# Fitting a nanobody to a Clan AA aspartic protease, one change at a time

The target is a Clan AA aspartic protease from the TACK group of archaea, or possibly one domain of it. The binder is a nanobody, a single antibody domain of 118 residues. Every pose and every effect on binding described here was computed with a structure prediction model and its interface scoring; nothing was measured.

Target sequence: MVVRVPLEIKYLGNSLATSALVNSGYEADEPEIHLPLGFIERLGMKHEEARSEKYRVVGAEVSTRILGYVDVRINLEGRMTGWIKTRAVMVPGEYEVIISDALAEELGIILVKPKKGLWKLYGEELERESVEPQYWIE

Starting nanobody: QVQLQESGGGLVQAGGSLRLSCAASGTISSIDPMGWYRQAPGKEREFVATIYSNGLIIYADSVKGRFTISRDNAKNTVYLQMNSLKPEDTAVYYCAVRDLAGGLVYYWGQGTQVTVSS

In silico complex, binder last:
Amino acid sequence: MVVRVPLEIKYLGNSLATSALVNSGYEADEPEIHLPLGFIERLGMKHEEARSEKYRVVGAEVSTRILGYVDVRINLEGRMTGWIKTRAVMVPGEYEVIISDALAEELGIILVKPKKGLWKLYGEELERESVEPQYWIE
Amino acid sequence: QVQLQESGGGLVQAGGSLRLSCAASGTISSIDPMGWYRQAPGKEREFVATIYSNGLIIYADSVKGRFTISRDNAKNTVYLQMNSLKPEDTAVYYCAVRDLAGGLVYYWGQGTQVTVSS
Repeated sequence: MVVRVPLEIKYLGNSLATSALVNSGYEADEPEIHLPLGFIERLGMKHEEARSEKYRVVGAEVSTRILGYVDVRINLEGRMTGWIKTRAVMVPGEYEVIISDALAEELGIILVKPKKGLWKLYGEELERESVEPQYWIE
Repeated sequence: QVQLQESGGGLVQAGGSLRLSCAASGTISSIDPMGWYRQAPGKEREFVATIYSNGLIIYADSVKGRFTISRDNAKNTVYLQMNSLKPEDTAVYYCAVRDLAGGLVYYWGQGTQVTVSS
């Protein structure tokens, strides 16, 4: 199941647009987003003094960095949506933005045919195609 | 579920070369990217290199120009050619793949030891 949606992410006075992977089954107790190093640097977030936290994964622990909070909304023309306060983390070796199930739900994202990249917004009939992936290398 | 089998580690003198392999099997239709991480004793596991199915390749700064990652999609195998090895490259090397569809799940191999003597 692979759906990528267009987001706008804001931190303090800065905002950036990006594709984001909706990874169904990415469970967190609150809206959460993985941000690549290249993205957080362009957004102006500090990361060098961020506390480390271990993420349990199959077969090993992966260290994550807790970055704080950002504001997130769907980035579609003609939509005046509110911002969703979202916990931001960074995992070394990740290069695209990834969102939790809780964040996808708050954004109103419904997966229609995820293997075909089809999704829609809650309350709308229009089915939308996955956007192209955006990778944040530098 | 995905199974990963690394091979190719060993003992080598500084300046030498090794080639690591990692074959993936099982339910692999949604795994991307494939990559390598390493862990030296007492240190956190660190990123080495990754390769996406669309051909995008990223290296950690510490290995750029010395290491080359590649993949054979027909064999579901990722390789790491390590040249100009330094004692600082000594670590257990882990193959890792991410499942794009099954939550934020990484599958890891058991690791292969690389030891670079000076």

Residues are numbered sequentially along each chain, not by an antibody scheme.

The starting nanobody sits against strands and loops of the target, using CDR2, CDR3 and part of its framework. From CDR2, Thr50 and Ile58 lie against target Tyr95, while Tyr52, Leu56 and Ile58 cover the target's C-terminal end around Tyr135 and Ile137. Framework Phe47 rests on target Gly93 and Tyr95. In CDR3, Leu100 meets target Val2, Gly103 forms backbone hydrogen bonds with target Asn23 and Ser24, and Leu104 fills a space beside target Tyr26 and His34. Tyr106 contacts target Val57 and Glu94, with a hydrogen bond to the latter, and framework Trp108 covers target Val57, Ala60 and Val62.

In each round, one or two changes are made to the template, the best design so far. A change that improves on it becomes part of the next template; otherwise the template stays as it was.

## Round 1: glutamine in place of Arg98, arginine in place of Ala101

Both changes fall in CDR3. Together they are predicted to weaken binding, so the starting design remains the template. Arg98 had made light contact with target Leu21, Glu94 and Ile98, and Ala101 with target Asn23 and Ser24. Neither new side chain is placed with confidence. One likely factor is that glutamine lacks the positive charge that suits Glu94, but the pair does not show which change does the harm.

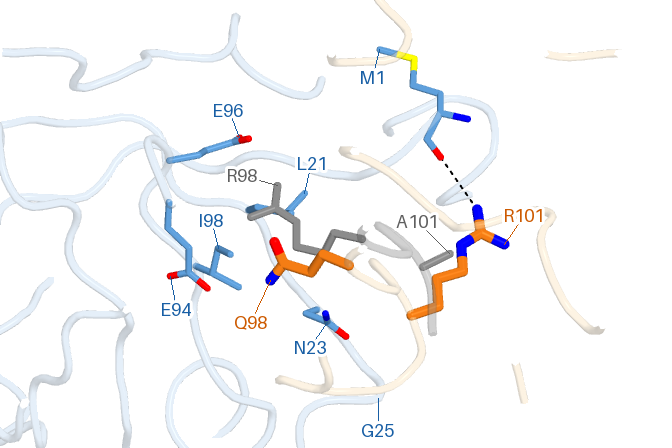
Glutamine in place of Arg98 and arginine in place of Ala101, near target Glu94, Ile98 and Asn23; the old side chains are gray, the new ones orange and the target's residues blue. Only one of the repeated predictions is pictured each time, with dashes for its possible hydrogen bonds; the description keeps to bonds found in a majority of the models.

## Round 2: histidine in place of Tyr107

Tyr107 lies near the end of CDR3. Swapping it for histidine leaves predicted affinity essentially unchanged, and the template stays. The tyrosine only brushed target Val58, and the histidine has no reliable position. With so little contact to begin with, there was probably little to lose.

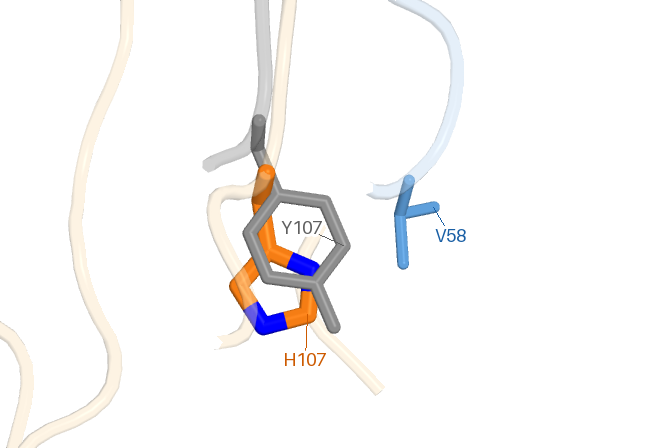
Histidine in place of Tyr107, beside target Val58.

## Round 3: valine in place of Thr50, serine in place of Leu104

This round joins a CDR2 change to a CDR3 change. By the score the result is level with the template, which is kept. Val50 still lies against target Tyr95, as Thr50 did. Ser104 gives up the contacts Leu104 made with target Tyr26 and His34, and neighboring Tyr106 loses its hold on target Glu94. The contacts do not explain why these losses cost nothing overall.

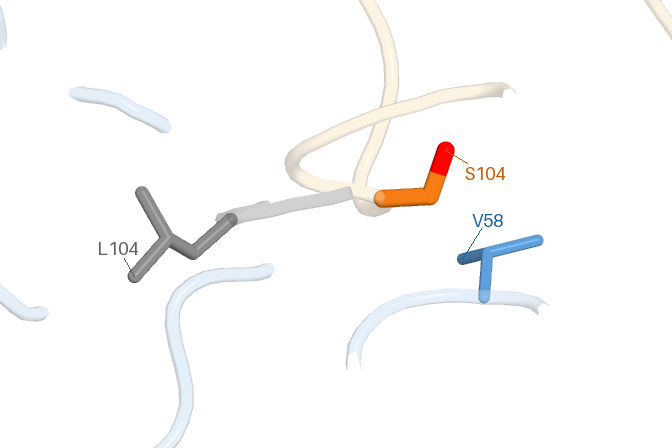
Serine in place of Leu104, with the old binder laid onto the new pose and target Val58 drawn.

## Round 4: methionine in place of Leu104

Position 104 is tested again, this time alone. Methionine is predicted neither to stabilize nor to destabilize the complex, so the template does not change. Met104 keeps the leucine's contacts with target Tyr26 and His34 and adds target Ile98. One nonpolar side chain replaces another of similar size, which may be why the score hardly responds.

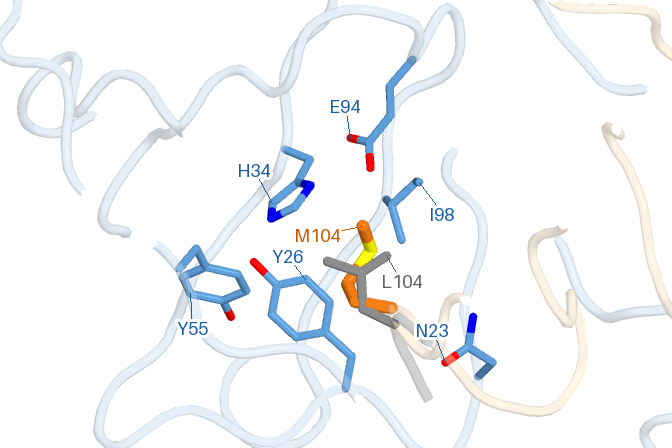
Methionine in place of Leu104, among target Tyr26, His34 and Ile98.

## Round 5: methionine in place of Asn54

Asn54 is in CDR2, close to the target's C-terminal end. With methionine here, predicted affinity is lower, and the template is retained. Asn54 touched target Tyr135 lightly, whereas Met54 has no dependable placement. Methionine also lacks asparagine's polar amide, which may matter beside a tyrosine hydroxyl.

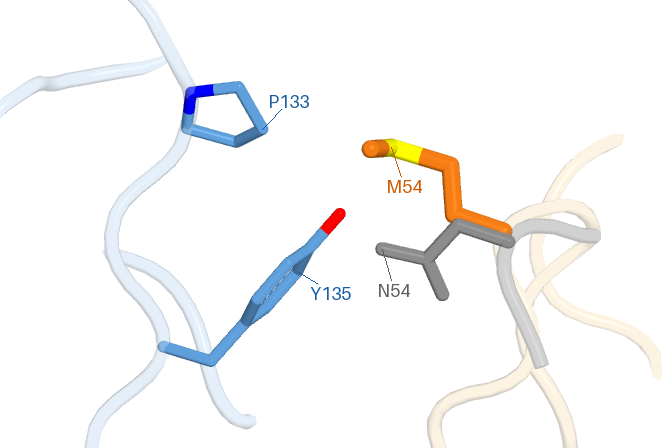
Methionine in place of Asn54, near target Pro133 and Tyr135.

## Round 6: arginine in place of Pro33

Pro33 belongs to CDR1 and has no steady contact with the target. Arginine at this position is predicted to strengthen binding, and the design becomes the new template. The Arg33 side chain hydrogen-bonds to the backbone of target Gly93. Nearby, binder Tyr37 gains a hydrogen bond to the backbone of target Pro92, and Tyr52 gains one to target Glu94. Tyr106 no longer packs against Glu94, and binder Asp32 now lies near target Glu96, a pairing of like charges. The gain plausibly comes from putting a long, positively charged side chain beside an acidic loop.

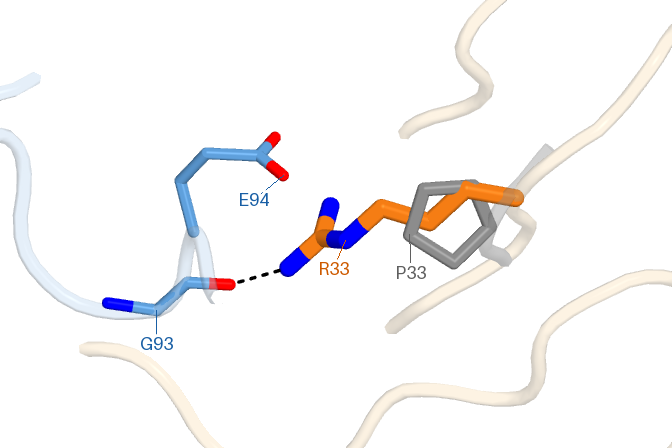
Arginine in place of Pro33, near target Gly93 and Glu94.

## Round 7: lysine in place of Ile58

Ile58, in CDR2, lies against target Tyr95 and Ile137. The lysine version is neither superior nor inferior by the score, and the template holds. Lys58 still covers Tyr95, but it trades its packing on Ile137 for a side-chain hydrogen bond to that residue's backbone. Elsewhere, binder Arg45 forms a salt bridge with target Glu61 and Tyr52 packs against Tyr95, while Asn54 loses its hydrogen bond to target Tyr135. These gains and losses may roughly cancel.

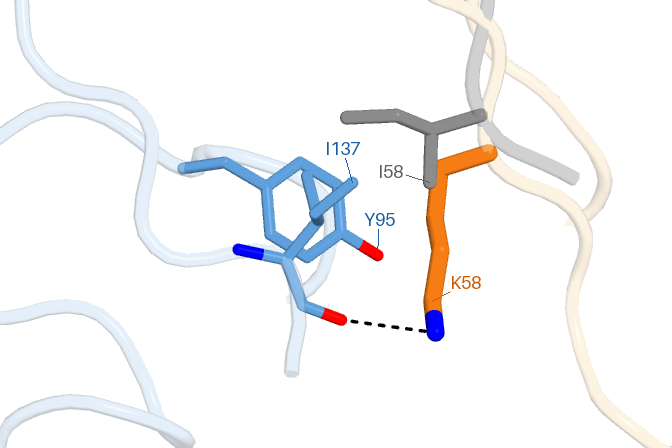
Lysine in place of Ile58, beside target Tyr95 and Ile137.

## Round 8: arginine in place of Asn54, alanine in place of Gly103

One change is in CDR2, the other in CDR3. The pair is predicted to destabilize the complex severely, and the template is unaltered. In this template, Asn54 hydrogen-bonds to target Tyr135 and Gly103 lies lightly along target Asn23, Ser24 and Gly25. Neither replacement is positioned with confidence. Both are bulkier than the residues they replace, which may be hard to accommodate, but the round cannot divide the damage between them.

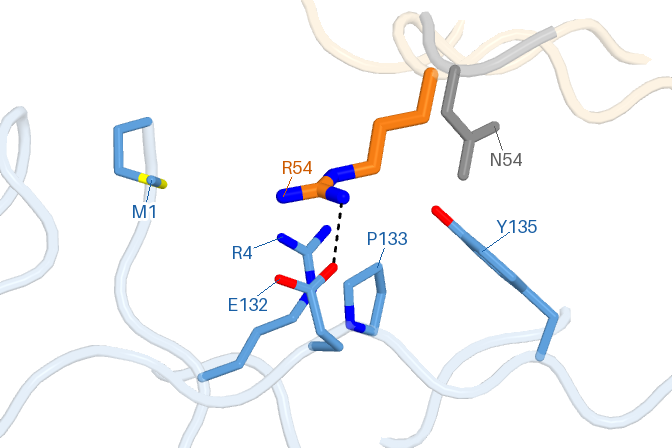
Arginine in place of Asn54, near target Arg4, Glu132 and Tyr135.

## Round 9: glycine in place of Ala101

Ala101, in CDR3, has no steady contact in the current template. With glycine, predicted affinity is higher, and this design becomes the template. Gly101 now lightly touches target Asn23, Ser24 and Gly25, and binder Leu104 gains contact with target Tyr55. Losing even a methyl group may let the loop settle closer to the target.

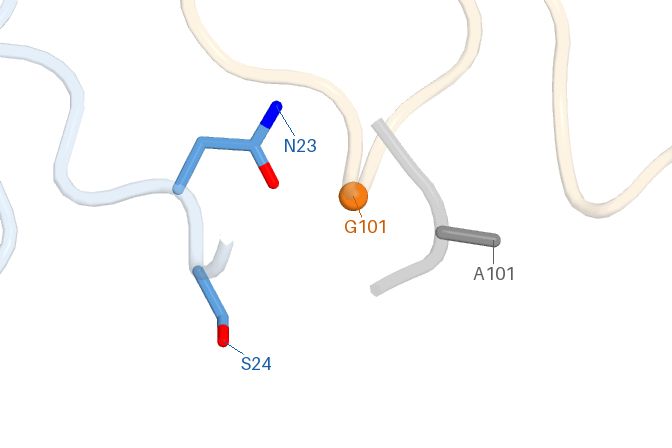
Glycine in place of Ala101, with the old binder laid onto the new pose, near target Asn23 and Ser24.

## Round 10: valine in place of Leu104

Leu104 now lies among target Tyr26, His34, Tyr55 and Val91. Valine in its place makes no real difference to predicted binding, and the template carries on. Val104 moves to target Leu21 and Asn23, with a backbone hydrogen bond to Asn23. Thr50 and Tyr52 lose contacts with target Tyr95, and Tyr52 also loses its hydrogen bond to Glu94. A new salt bridge between binder Glu44 and target Arg65 may offset part of this.

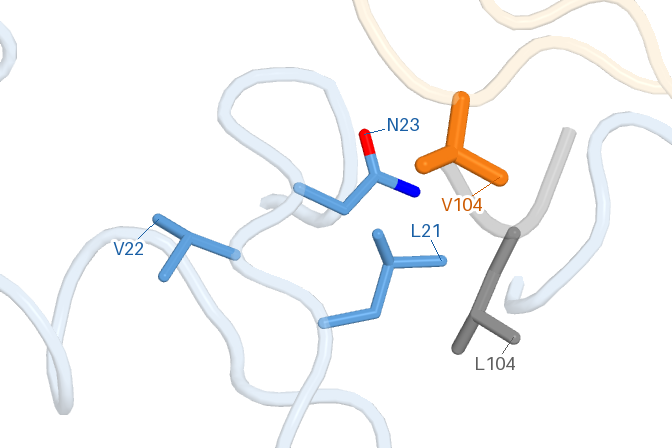
Valine in place of Leu104, with the old binder laid onto the new pose, near target Leu21, Val22 and Asn23.

## Round 11: tyrosine in place of Ile58, glutamine in place of Gly103

Again CDR2 and CDR3 change together. The combination is inferior by the score, so the template stands. Tyr58 keeps the isoleucine's contacts with target Tyr95 and Ile137. Gln103 only grazes target Gly25, where Gly103 had touched Asn23 and Tyr26, and Leu104 loses target Tyr55 and Val91. The added bulk at position 103 is a reasonable suspect, though it was not tested alone.

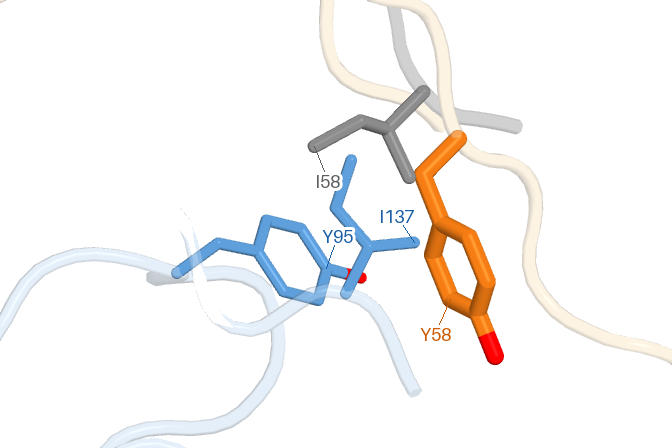
Tyrosine in place of Ile58, beside target Tyr95 and Ile137.

## Round 12: serine in place of Thr50, tyrosine in place of Gly101

The first change is in CDR2, the second in CDR3. Together they are predicted to weaken binding, and the template is not replaced. Ser50 loses the contact Thr50 had with target Tyr95. Tyr101 reaches more of the target, including Met1 and Lys115, but only lightly. Meanwhile Arg33 loses a salt bridge with target Glu94, and Tyr52 loses hydrogen bonds to Glu94 and the Tyr95 backbone. A large side chain at 101 may disturb the fit, but serine could share the blame.

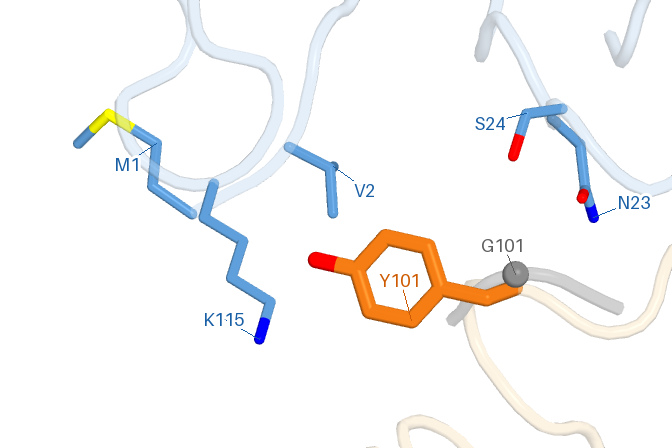
Tyrosine in place of Gly101, near target Met1, Asn23 and Lys115.

## Round 13: proline in place of Asp32, lysine in place of Leu100

Asp32 is in CDR1 and Leu100 in CDR3. With both replaced, predicted affinity falls sharply, and the template is kept. Pro32 removes the like-charge pairing with target Glu96 but makes no steady contact of its own. Lys100 still lies against target Val2 and adds a backbone hydrogen bond to Asn23, while Leu104 loses Val91. These contacts do not account for so large a drop, nor do they show which change causes it.

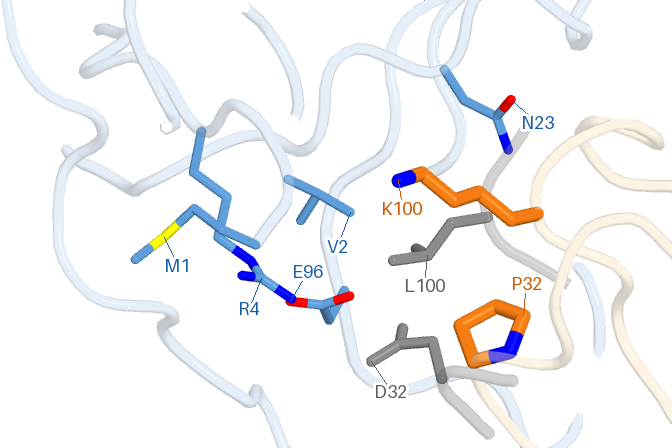
Proline in place of Asp32 and lysine in place of Leu100, near target Val2, Asn23 and Glu96.

## Round 14: arginine in place of Leu104

Position 104 now receives a large, charged side chain. The score barely separates this design from the template, which remains in use. Arg104 leaves target Tyr26, His34, Tyr55 and Val91 and only skims Asn23 and Ser24, while neighboring Leu100 gains target Leu21. That one gain hardly seems to balance the losses, so the contacts leave the result unexplained.

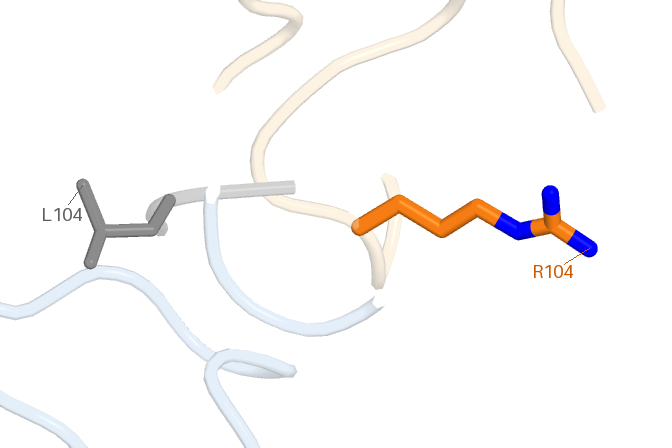
Arginine in place of Leu104, with the old binder laid onto the new pose; no target residue is close enough to be drawn.

## Round 15: histidine in place of Tyr106

Tyr106, late in CDR3, hydrogen-bonds to target Glu94. Histidine is predicted to destabilize the complex, and the template persists. His106 loses that hydrogen bond and merely touches target Val58. Around it, Leu104 loses target Tyr55 and Trp108 loses Val57. The missing link to Glu94 is the likeliest cause.

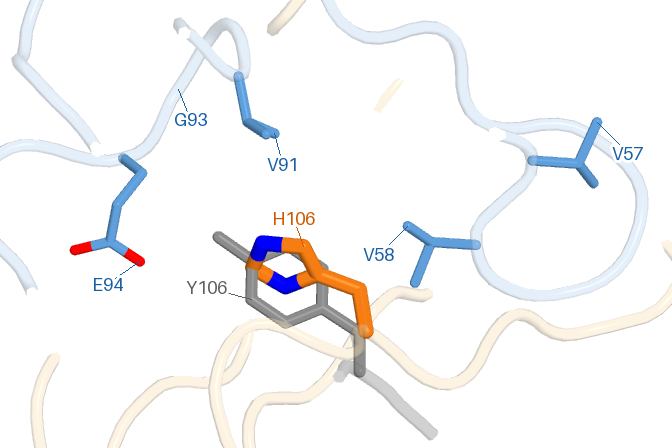
Histidine in place of Tyr106, near target Val58, Val91 and Glu94.

## Round 16: asparagine in place of Arg98

In the template, Arg98 of CDR3 forms salt bridges with target Glu94 and Glu96, though it also lies near target Arg4. Asparagine here comes out inferior by the score, and the template survives. Asn98 has no steady contact, and the whole pose shifts. Arg33 swings to a salt bridge with Glu96 but gives up its hydrogen bond to the Gly93 backbone, and Thr50 and Tyr52 lose contacts as well. Removing a positive charge that faces two acidic residues probably explains much of this.

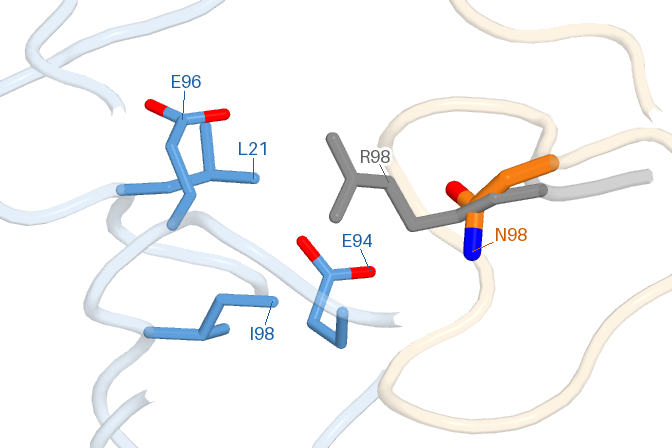
Asparagine in place of Arg98, near target Leu21, Glu94 and Glu96.

## Round 17: glutamine in place of Asp99, phenylalanine in place of Leu100

These neighbors sit in the first half of CDR3. Together they are predicted to strengthen binding, and the design becomes the template. Asp99 had no steady contact, whereas Gln99 makes a backbone hydrogen bond to target Asn23. Phe100 stays against target Val2, as the leucine did. Gly103 gains a backbone hydrogen bond with Ser24, while Thr50 loses Tyr95. Phenylalanine's larger nonpolar surface may help, but the two changes are not separated.

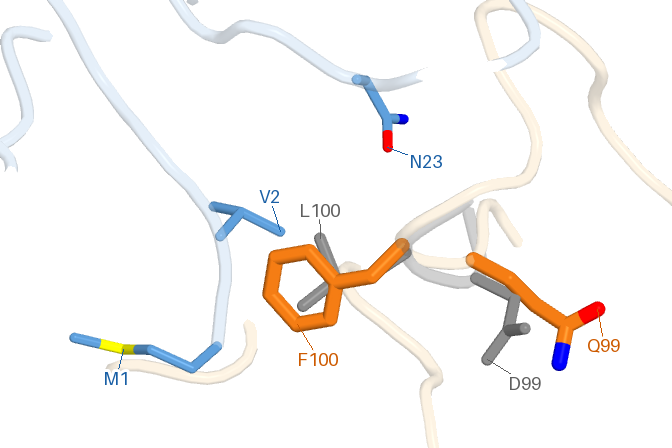
Glutamine in place of Asp99 and phenylalanine in place of Leu100, near target Met1, Val2 and Asn23.

## Round 18: valine in place of Leu56, glutamine in place of Val105

Leu56 is in CDR2 and Val105 in CDR3. The double change is superior by the score, and it is carried forward. Val56 keeps the leucine's contact with target Tyr135, and position 105 has no steady contact before or after. The visible gains are at other binder residues: Thr50 regains Tyr95, Phe100 reaches Leu21, and Tyr106 packs on Val91. How the two changes bring this about is not clear from the contacts.

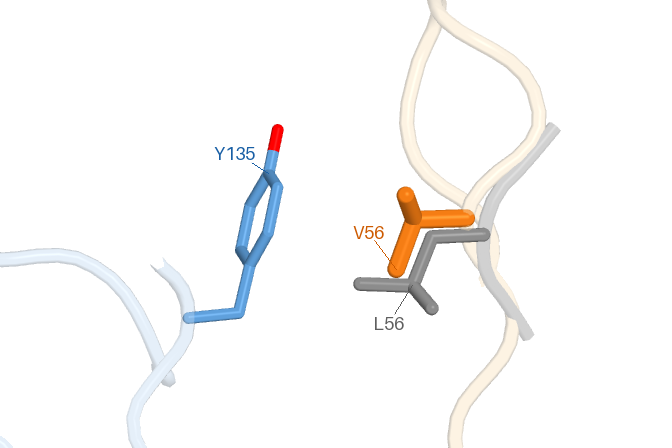
Valine in place of Leu56, beside target Tyr135.

## The final design

The design from Round 18 is the best overall, and its predicted affinity is far higher than that of the starting nanobody. It differs at six positions: Arg33, Val56, Gln99, Phe100, Gly101 and Gln105.

Final nanobody: QVQLQESGGGLVQAGGSLRLSCAASGTISSIDRMGWYRQAPGKEREFVATIYSNGVIIYADSVKGRFTISRDNAKNTVYLQMNSLKPEDTAVYYCAVRQFGGGLQYYWGQGTQVTVSS

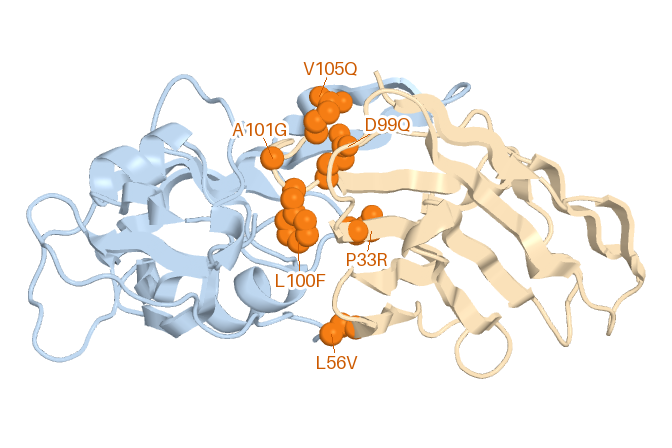
The whole final complex, with the target in pale blue, the binder in pale orange, and the side chains that differ from the start as orange spheres.

## What this target wants from a binder

The predictions favor positive charge and hydrogen bonding opposite the acidic loop around target Glu94 and Glu96. Arg33 and Arg98 supply the charge, and Tyr106 adds a hydrogen bond to Glu94. Asparagine at 98 and histidine at 106 each lower predicted affinity when tested alone, so both positions are best left as they are.

Along target Asn23 and Ser24, the predictions favor a slim CDR3. Glycine beats alanine at 101, and the larger residues tried there did worse, though always alongside another change. Gly103 makes backbone hydrogen bonds in this region, and both of its replacements appeared in weakened pairs, so keeping it is the cautious choice. Next to it, a nonpolar residue at 100 suits target Val2; phenylalanine arrived in a favorable pair, lysine in a very unfavorable one.

At the Tyr95, Tyr135 and Ile137 surface, CDR2 does well with modest nonpolar side chains at 56 and 58, although lysine at 58 is tolerated. Asn54 is worth keeping, since methionine alone weakens predicted binding and arginine did badly in a pair.

Position 104 is the forgiving one. Methionine, valine and arginine alone, and serine in a pair, all score about the same as leucine, despite its many contacts. A residue that touches the target is therefore not always one the predicted affinity depends on.